The starting design is an antibody Fv modelled against a BolA family transcriptional regulator from Gammaproteobacteria. All structures and binding outcomes described here come from computational prediction, not from measurement.

Target sequence: MTDNEIIELIQAELPDARVRPDGEGCNFRIAVTSDAFVGKSLLQQHQILNRILKPALESGELHAVTYDTRTPDS

Starting design: VH: QVQLVQSGAEVKKPGSSVKVSCKASGYTFSSFTLNWVRQAPGQGLEYLGIIFSFIGSANYNEKFKGRVTITADKSTSTAYMELSSLRSEDTAVYYCARFEGSKDGPIKGPDVWGQGTMVTVSS VL: DVVMTQSPLSLPVTLGQPASISCRSSQSLLHSNGNAYLYWFQQRPGQSPRRLIYQGSNLDSGVPDRFSGSGSGTDFTLKISRVEAEDVGVYYCMQIVGGLRTFGQGTKLEIK

Computed backbone of the complex, before any changes:
């Protein structure tokens, strides 16, 4: 997958998200800042992204992902 | 020049299906999403769904879930919207529209629209 | 679901006079980054929609500066400082929150 494809998947569900993918092929580290993470545990934040990226994970377009999730004021 | 060219007008009977095509040119098809929107005669705009052409996945407006199928063919740079179990209230102009995500910020909304496809459902 | 309500639905205007179109959302469109996820489109008779304003107040490229957008949270306004004959058409607000896209009912601008 490309950086833009990851950004489009996340921003379609989280229109306020600032997304910084880093990786190549199917292996990425993805930094995401969004209001959707306010008041959520780290596990809940990562679950939100796993649900959004589920189509890419199931297709094999993404395989190994690491999330760096932040609230907008962090 | 970026263009979205849609298939021609269709007249359908209730209970049948329609499949509208949207052919993209002038840009890398897989780098953008396409949205489908309809407009009944004398009415406003209504969102149907979005296709992520690079993975072949679609998200739908819940109102149309189960009746609408949105697909893409990367080899022909063409998206399709199929609406099944047609009713008279599905009579509308159907549009495709392009979106791009932003690396440093939010979506600007649809920037390029197809010319529209009139679908008339009558007995 | 986010409901978008426009007023007026019909707006007859004398050429050269200002016009104002209101859009109200059922929930706040303002995010902590300061951006409002509210968009304005123009649809001239027989044409596809055209983007005018993105994120509440940003004028799209090629749109005349007599158009402006303002507002906050749930209440937004599109203004035309001096209406021209080419401005005839229907104006829609649209929101993007949580991946949903919903439109207002439209405001038909006519020259009286």
């Amino acid at each position: 997958m490309t950086d833009n494809e990851i950004i489009e998947l996340i921003q379609a569900e989280l229109p306020d998200a600032r997304v910084r993918p880093d990786g190549e092929g199917c292996n990425f580290r993805i930094a995401v800042t969004s209001d959707a993470f306010v008041g959520k545990s780290l596990l809940q934040q990562h679950q939100i992204l796993n649900r959004i990226l589920k189509p890419a994970l199931e297709s094999g377009e993404l395989h190994a992902v690491t999330y760096d999730t932040r609230t907008p004021d962090s | 020049q970026v263009q979205l060219v849609q298939s021609g007008a269709e007249v359908k009977k209730p209970g049948s299906s329609v499949k509208v095509s949207c052919k993209a040119s002038g840009y890398t098809f897989s780098s953008f999403t396409l949205n489908w929107v309809r407009q009944a005669p004398g009415q406003g705009l209504e969102y149907l769904g979005i296709i992520f052409s690079f993975i072949g996945s679609a998200n739908y407006n819940e109102k149309f879930k189960g009746r609408v199928t949105i697909t893409a063919d990367k080899s022909t740079s063409t998206a399709y919207m199929e609406l099944s179990s047609l009713r008279s209230e599905d009579t509308a102009v159907y549009y495709c529209a392009r979106f791009e995500g932003s690396k440093d910020g939010p979506i600007k909304g649809p920037d390029v629209w197809g010319q529209g496809t009139m679908v008339t459902v009558s007995s | 679901d986010v409901v978008m309500t426009q007023s007026p639905l019909s707006l007859p205007v004398t050429l050269g006079q200002p016009a104002s179109i209101s859009c109200r959302s059922s929930q706040s469109l303002l995010h902590s980054n300061g951006n409002a996820y509210l968009y304005w489109f123009q649809q001239r008779p027989g044409q596809s929609p055209r983007r005018l304003i993105y994120q509440g107040s940003n004028l799209d490229s090629g749109v005349p500066d007599r158009f402006s957008g303002s507002g906050s949270g749930t209440d937004f306004t599109l203004k035309i400082s001096r209406v021209e004959a080419e401005d005839v058409g229907v104006y829609y607000c649209m929101q993007i929150v949580g991946g949903l896209r919903t439109f207002g009912q439209g405001t038909k601008l006519e020259i009286k």

Residues are numbered sequentially along each chain, with HC and LC marking the antibody's heavy and light chains. In CDR-H2, HC Phe52, Phe54 and Ile55 gather around Leu9 on a target helix. On the same helix, HC Thr33 rests against target Glu8, and CDR-H3 meets target Ile7 and Gln11. The light chain covers the target loop at Pro15 and Asp16 and hydrogen bonds to target Asp35.

Trial 1, HC T33I, is predicted to be neutral. Threonine at this CDR-H1 position lies against target Glu8, whereas isoleucine only grazes target Glu8 and Ala12. The added hydrophobic bulk appears to find little to bury, and threonine is retained.

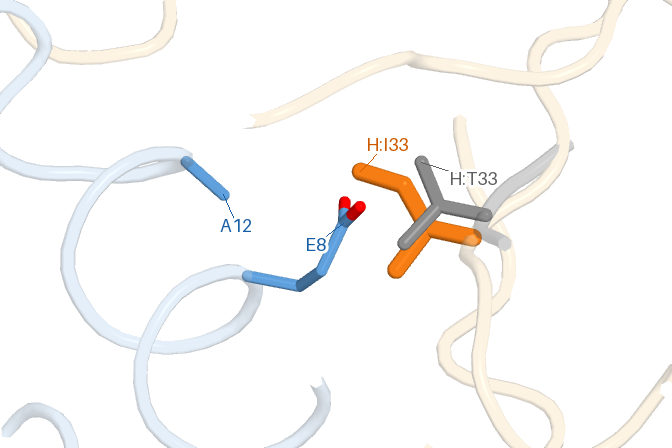
HC T33I near target Glu8 and Ala12, with the old side chain in gray, the new one in orange and target residues in blue. Here and below, any dashes link polar atoms that lie close in one sampled model; the text follows the consensus of the predictions, so the two can differ.

Trial 2 introduces HC G101P/K103T/I107G and gives a predicted loss. In the starting CDR-H3, HC Lys103 contacts target Ile7, HC Ile107 contacts target Gln11, and HC Gly101 skims the same helix. The variant cannot be placed reliably on the target. Lost side-chain contact or an altered loop shape could be responsible, but the mutations cannot be separated, and none is kept.

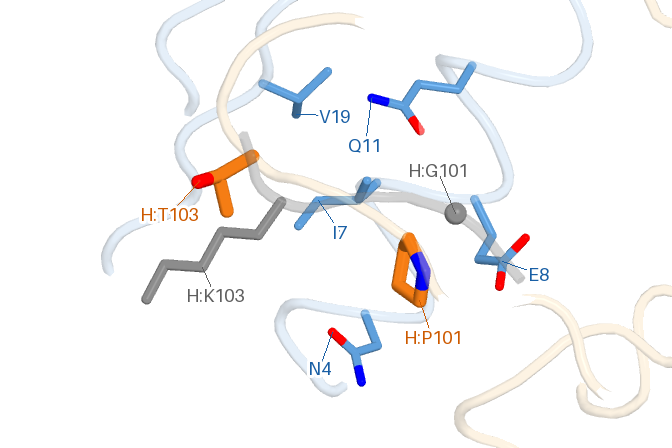
HC G101P/K103T with target Asn4, Ile7, Glu8, Gln11 and Val19.

In trial 3, LC G98H leaves predicted affinity about the same. The CDR-L3 glycine lies just within reach of target Glu13 and Pro15, and histidine finds no lasting partner. The hydrogen bond from LC His31 to target Asp35 disappears without evident cost. The starting sequence remains the working design.

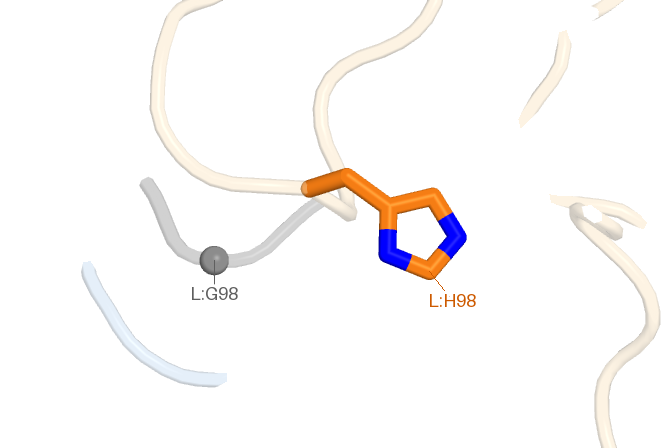
LC G98H, with the old binder laid onto the new pose and no target residue close enough to draw.

Trial 4, HC S102Q, is favored by the calculation. Both residues hydrogen bond to target Gln11 through their backbone, so the differences lie elsewhere. HC Asp104 and Ile107 gain backbone-to-backbone hydrogen bonds with target Val19 and Pro15, respectively, and LC Tyr37 gains a hydrogen bond to target Asp16. Meanwhile, HC Ser57 eases off target Pro55, and LC His31 loses its contact with target Asp16 and its bond to target Asp35. Glutamine may act indirectly, by favoring a CDR-H3 shape that pairs with the target backbone. It enters the working design.

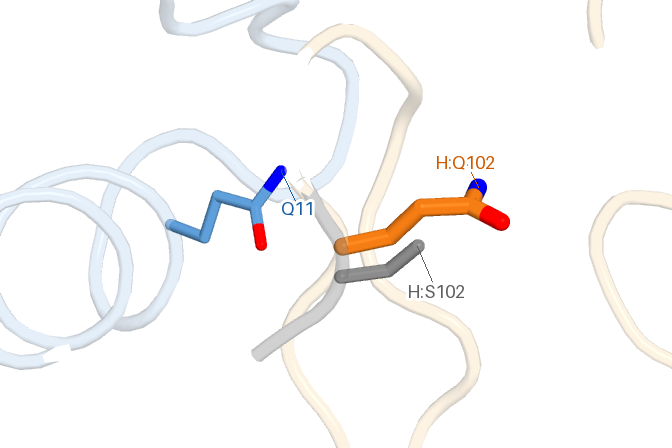
HC S102Q with target Gln11.

Trial 5 combines HC F99E/K108L with LC H31Y and is expected to reduce affinity. HC Phe99 lightly touches target Glu8, while glutamate makes no stable contact, nor does either residue at HC position 108. LC Tyr31 adds target Asp16 to the Asp35 contact made by histidine. The pose shifts, and despite new light-chain hydrogen bonds, HC Ser31 and Thr33 lose theirs to target Asn4 and Glu8. Repulsion between the new glutamate and target Glu8 is plausible but is not tested alone. The set is discarded.

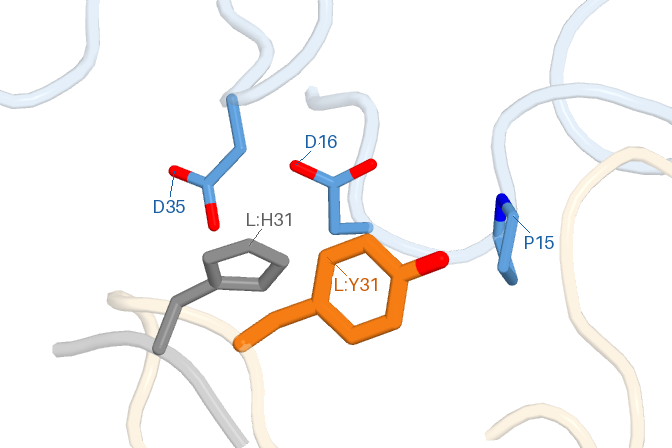
LC H31Y with target Pro15, Asp16 and Asp35, the old binder laid onto the new pose.

Trial 6, HC F32Y, brings no appreciable predicted change. Either ring at this CDR-H1 position only brushes target Asn4 and Glu8, so the added hydroxyl seems to have little to do. LC Ser32 gains a hydrogen bond to target Asp35, but the working design keeps phenylalanine.

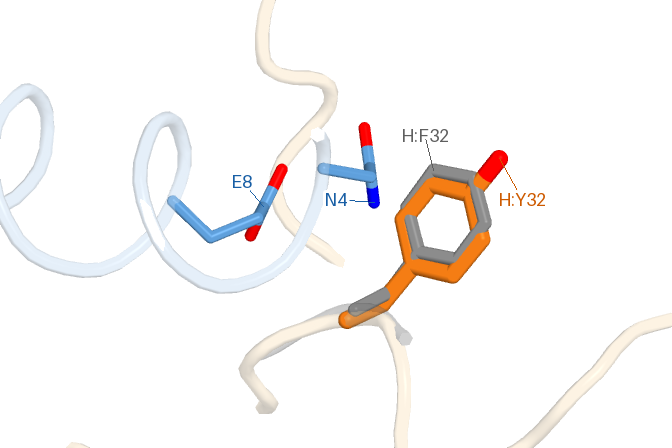
HC F32Y with target Asn4 and Glu8.

In trial 7, HC S57L is predicted to be neutral. Leucine in CDR-H2 settles against target Pro55, which serine scarcely reaches, but HC Ile55 loses its own contact with that proline. One hydrophobic contact may simply replace another. A new salt bridge between HC Asp104 and target Arg18 does not tip the balance, and serine stays.

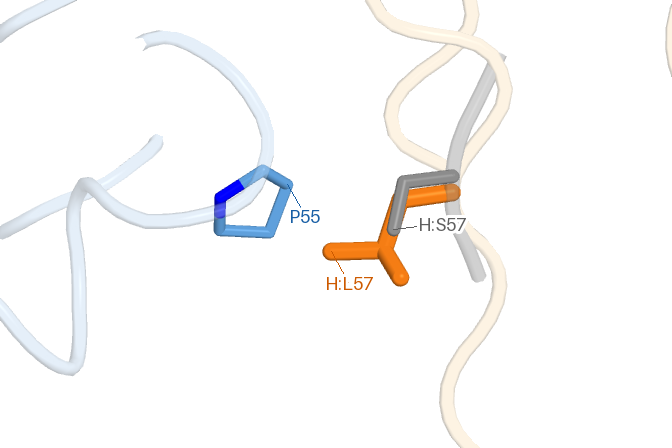
HC S57L with target Pro55.

Trial 8, HC D104E, is disfavored by the calculation. Aspartate forms a salt bridge with target Arg20 and pairs its backbone with that of target Val19, on a strand. Glutamate keeps the salt bridge but loses the pairing, and the backbone bond from HC Thr33 to target Glu8 also goes, although CDR-H2 and CDR-L1 gain contacts. With charge unchanged, the likely inference is that the longer side chain cannot hold the salt bridge and keep the backbone in register. Aspartate is retained.

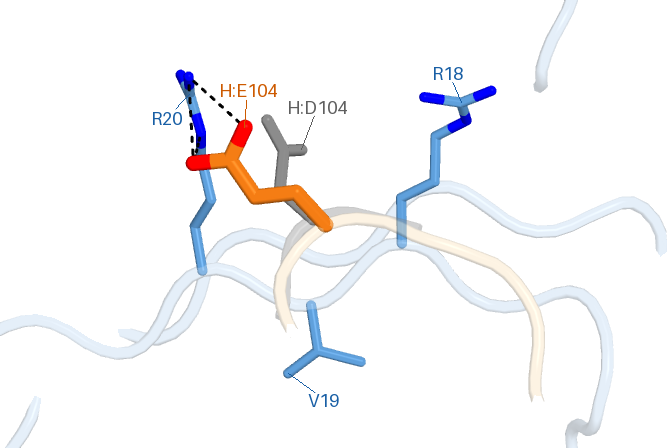
HC D104E with target Arg18, Val19 and Arg20.

Trial 9, HC F52R, gives a large predicted loss. Phenylalanine covers target Leu9 and Ala12, a nonpolar patch on the helix, and with arginine no dependable binding pose emerges. A flexible, charged side chain probably suits this patch poorly, even with target glutamates nearby. The mutation is dropped.

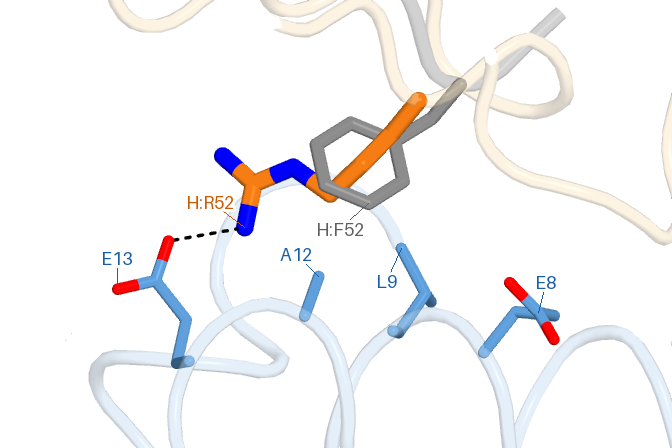
HC F52R with target Glu8, Leu9, Ala12 and Glu13.

In trial 10, HC S57R is predicted to be deleterious. Like leucine, arginine makes fuller contact with target Pro55 than serine does, and LC Ser32 gains a hydrogen bond to target Asp35. These contacts do not explain the loss. Since leucine is tolerated, the charge or greater length of arginine may be the liability. Serine again stays.

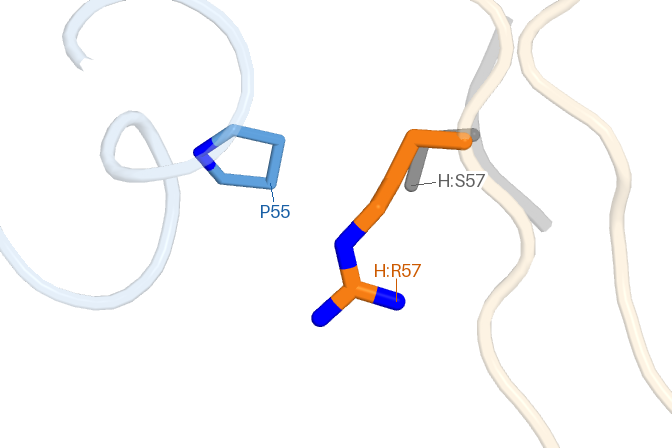
HC S57R with target Pro55.

Trial 11 joins HC G105T/D111A with LC H31Y and yields a predicted gain. HC Thr105 preserves glycine's backbone hydrogen bond to target Gln11, LC Tyr31 lies against target Asp35 as histidine does, and HC position 111 has no persistent target contact before or after. The new interactions arise at other positions: target Arg18 gains a hydrogen bond with the HC Asp104 backbone and a contact with HC Pro106, while HC Phe32 closes onto target Glu8. Threonine may stiffen CDR-H3, and removing an aspartate may suit an acidic target, but no single mutation can be credited. All three are carried forward.

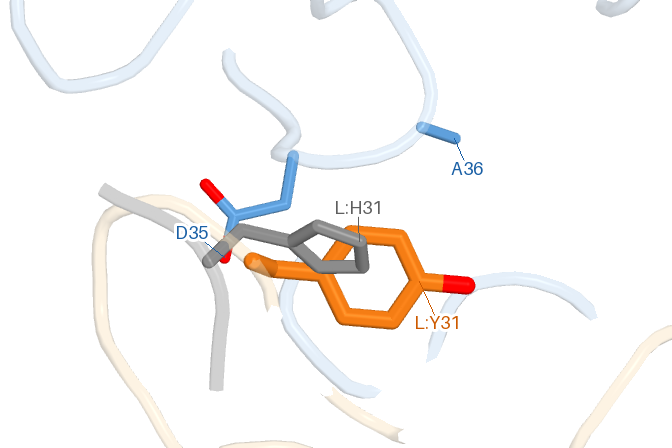
LC H31Y with target Asp35 and Ala36.

Trial 12 applies HC F32Y to the updated working design and is neutral in the calculation. Both rings now sit against target Asn4 and Glu8. Even at this closer approach the hydroxyl adds no new interaction, and it is not adopted.

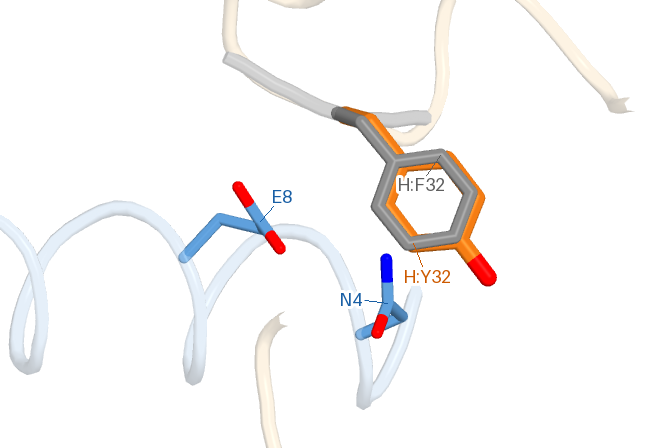
HC F32Y beside target Asn4 and Glu8.

Trial 13, HC K103T/T105G/I107G, is expected to reduce affinity sharply. In the working design, HC Lys103 forms a salt bridge with target Asp3 and lies along target Ile7, and the HC Thr105 backbone bonds to target Gln11. HC Ile107 contacts target Gln11 and Pro15 and pairs with the latter's backbone. The variant has no trustworthy pose and is set aside. Trial 2 shares K103T/I107G and also loses its pose, which casts suspicion on that pair without isolating either. Smaller side chains and added glycines probably leave the loop less anchored and more mobile.

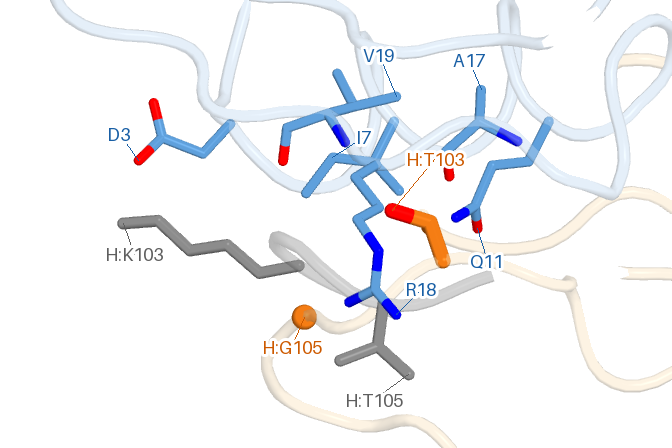
HC K103T/T105G with target Asp3, Ile7, Gln11, Ala17, Arg18 and Val19, the variant laid onto the earlier design's pose.

In trial 14, HC F29S is predicted to be beneficial. Neither residue holds a contact with the target, but the surrounding interactions rearrange. HC Ser31 trades its backbone bond to target Asn4 for a hydrogen bond and close contact with target Glu5. Target Glu8 gains fuller contact with HC Phe99 while losing its close fit with HC Phe32 and its bond to the HC Thr33 backbone. Removing the bulky ring may let CDR-H1 reseat along the helix. Serine joins the working design.

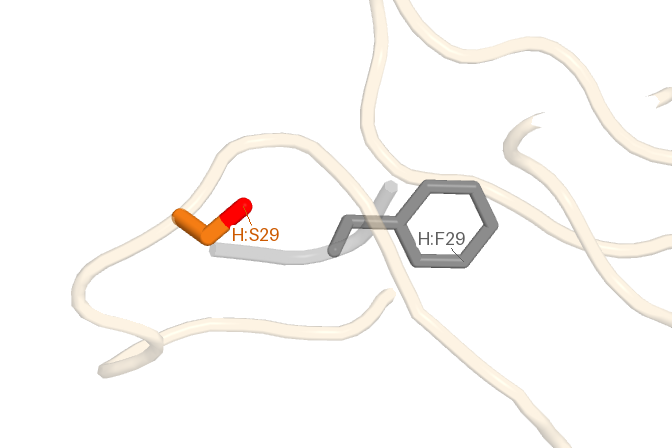
HC F29S, with the old binder laid onto the new pose and no target residue close enough to draw.

Trial 15, HC F99N, produces a predicted loss. The CDR-H3 phenylalanine spans target Glu8, Gln11 and Ala12, whereas asparagine only just reaches Glu8. HC Thr33 gains contact with target Glu8, but HC Gln102 loses its backbone bond to target Gln11. A small polar side chain apparently cannot cover this stretch of helix, and phenylalanine is retained.

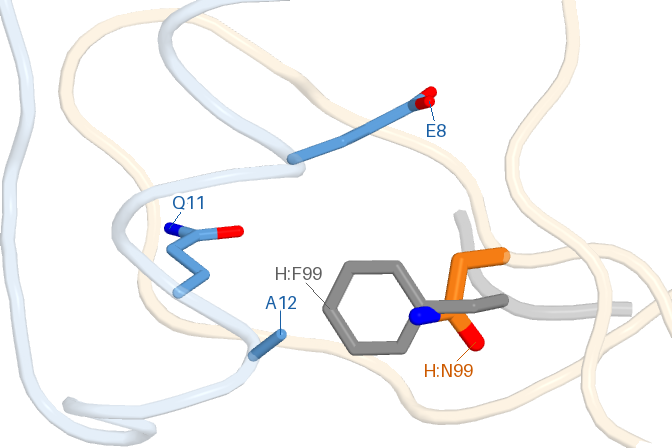
HC F99N with target Glu8, Gln11 and Ala12.

The best design overall is that of trial 14, which carries HC F29S/S102Q/G105T/D111A and LC H31Y. It shows a large predicted gain over the start, and its interface is modelled with confidence.

Final design: VH: QVQLVQSGAEVKKPGSSVKVSCKASGYTSSSFTLNWVRQAPGQGLEYLGIIFSFIGSANYNEKFKGRVTITADKSTSTAYMELSSLRSEDTAVYYCARFEGQKDTPIKGPAVWGQGTMVTVSS VL: DVVMTQSPLSLPVTLGQPASISCRSSQSLLYSNGNAYLYWFQQRPGQSPRRLIYQGSNLDSGVPDRFSGSGSGTDFTLKISRVEAEDVGVYYCMQIVGGLRTFGQGTKLEIK

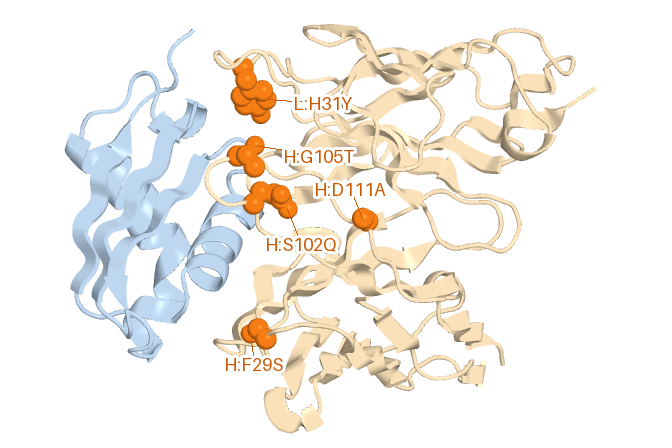
The final complex, with the target in pale blue, the binder in pale orange and side chains that differ from the start as orange spheres.

For this target, the predictions favor hydrophobic coverage of the helix, with aromatic rings at HC positions 52 and 99 over target Glu8, Leu9, Gln11 and Ala12. HC Phe54 and Ile55, which are not varied, extend that coverage. They also favor a CDR-H3 whose backbone bonds to target Gln11, Pro15, Arg18 and Val19, with the short acidic HC Asp104 facing target Arg20 and, on the evidence of combined mutations, HC Lys103 and Ile107 preserved. LC Tyr37 and Ile96 cover target Pro15, while LC Tyr31 and Ser32 meet target Asp35.

The predicted gains appear to come from better seating of the loops, as with glutamine at HC 102 and serine at HC 29, more than from new contacts by the mutated side chains. Isoleucine at HC 33, tyrosine at HC 32, leucine at HC 57 and histidine at LC 98 offer no predicted advantage. The calculations disfavor arginine at HC 52 or 57, a longer acid at HC 104, a small polar residue at HC 99, and combinations that strip CDR-H3 of its contacting side chains.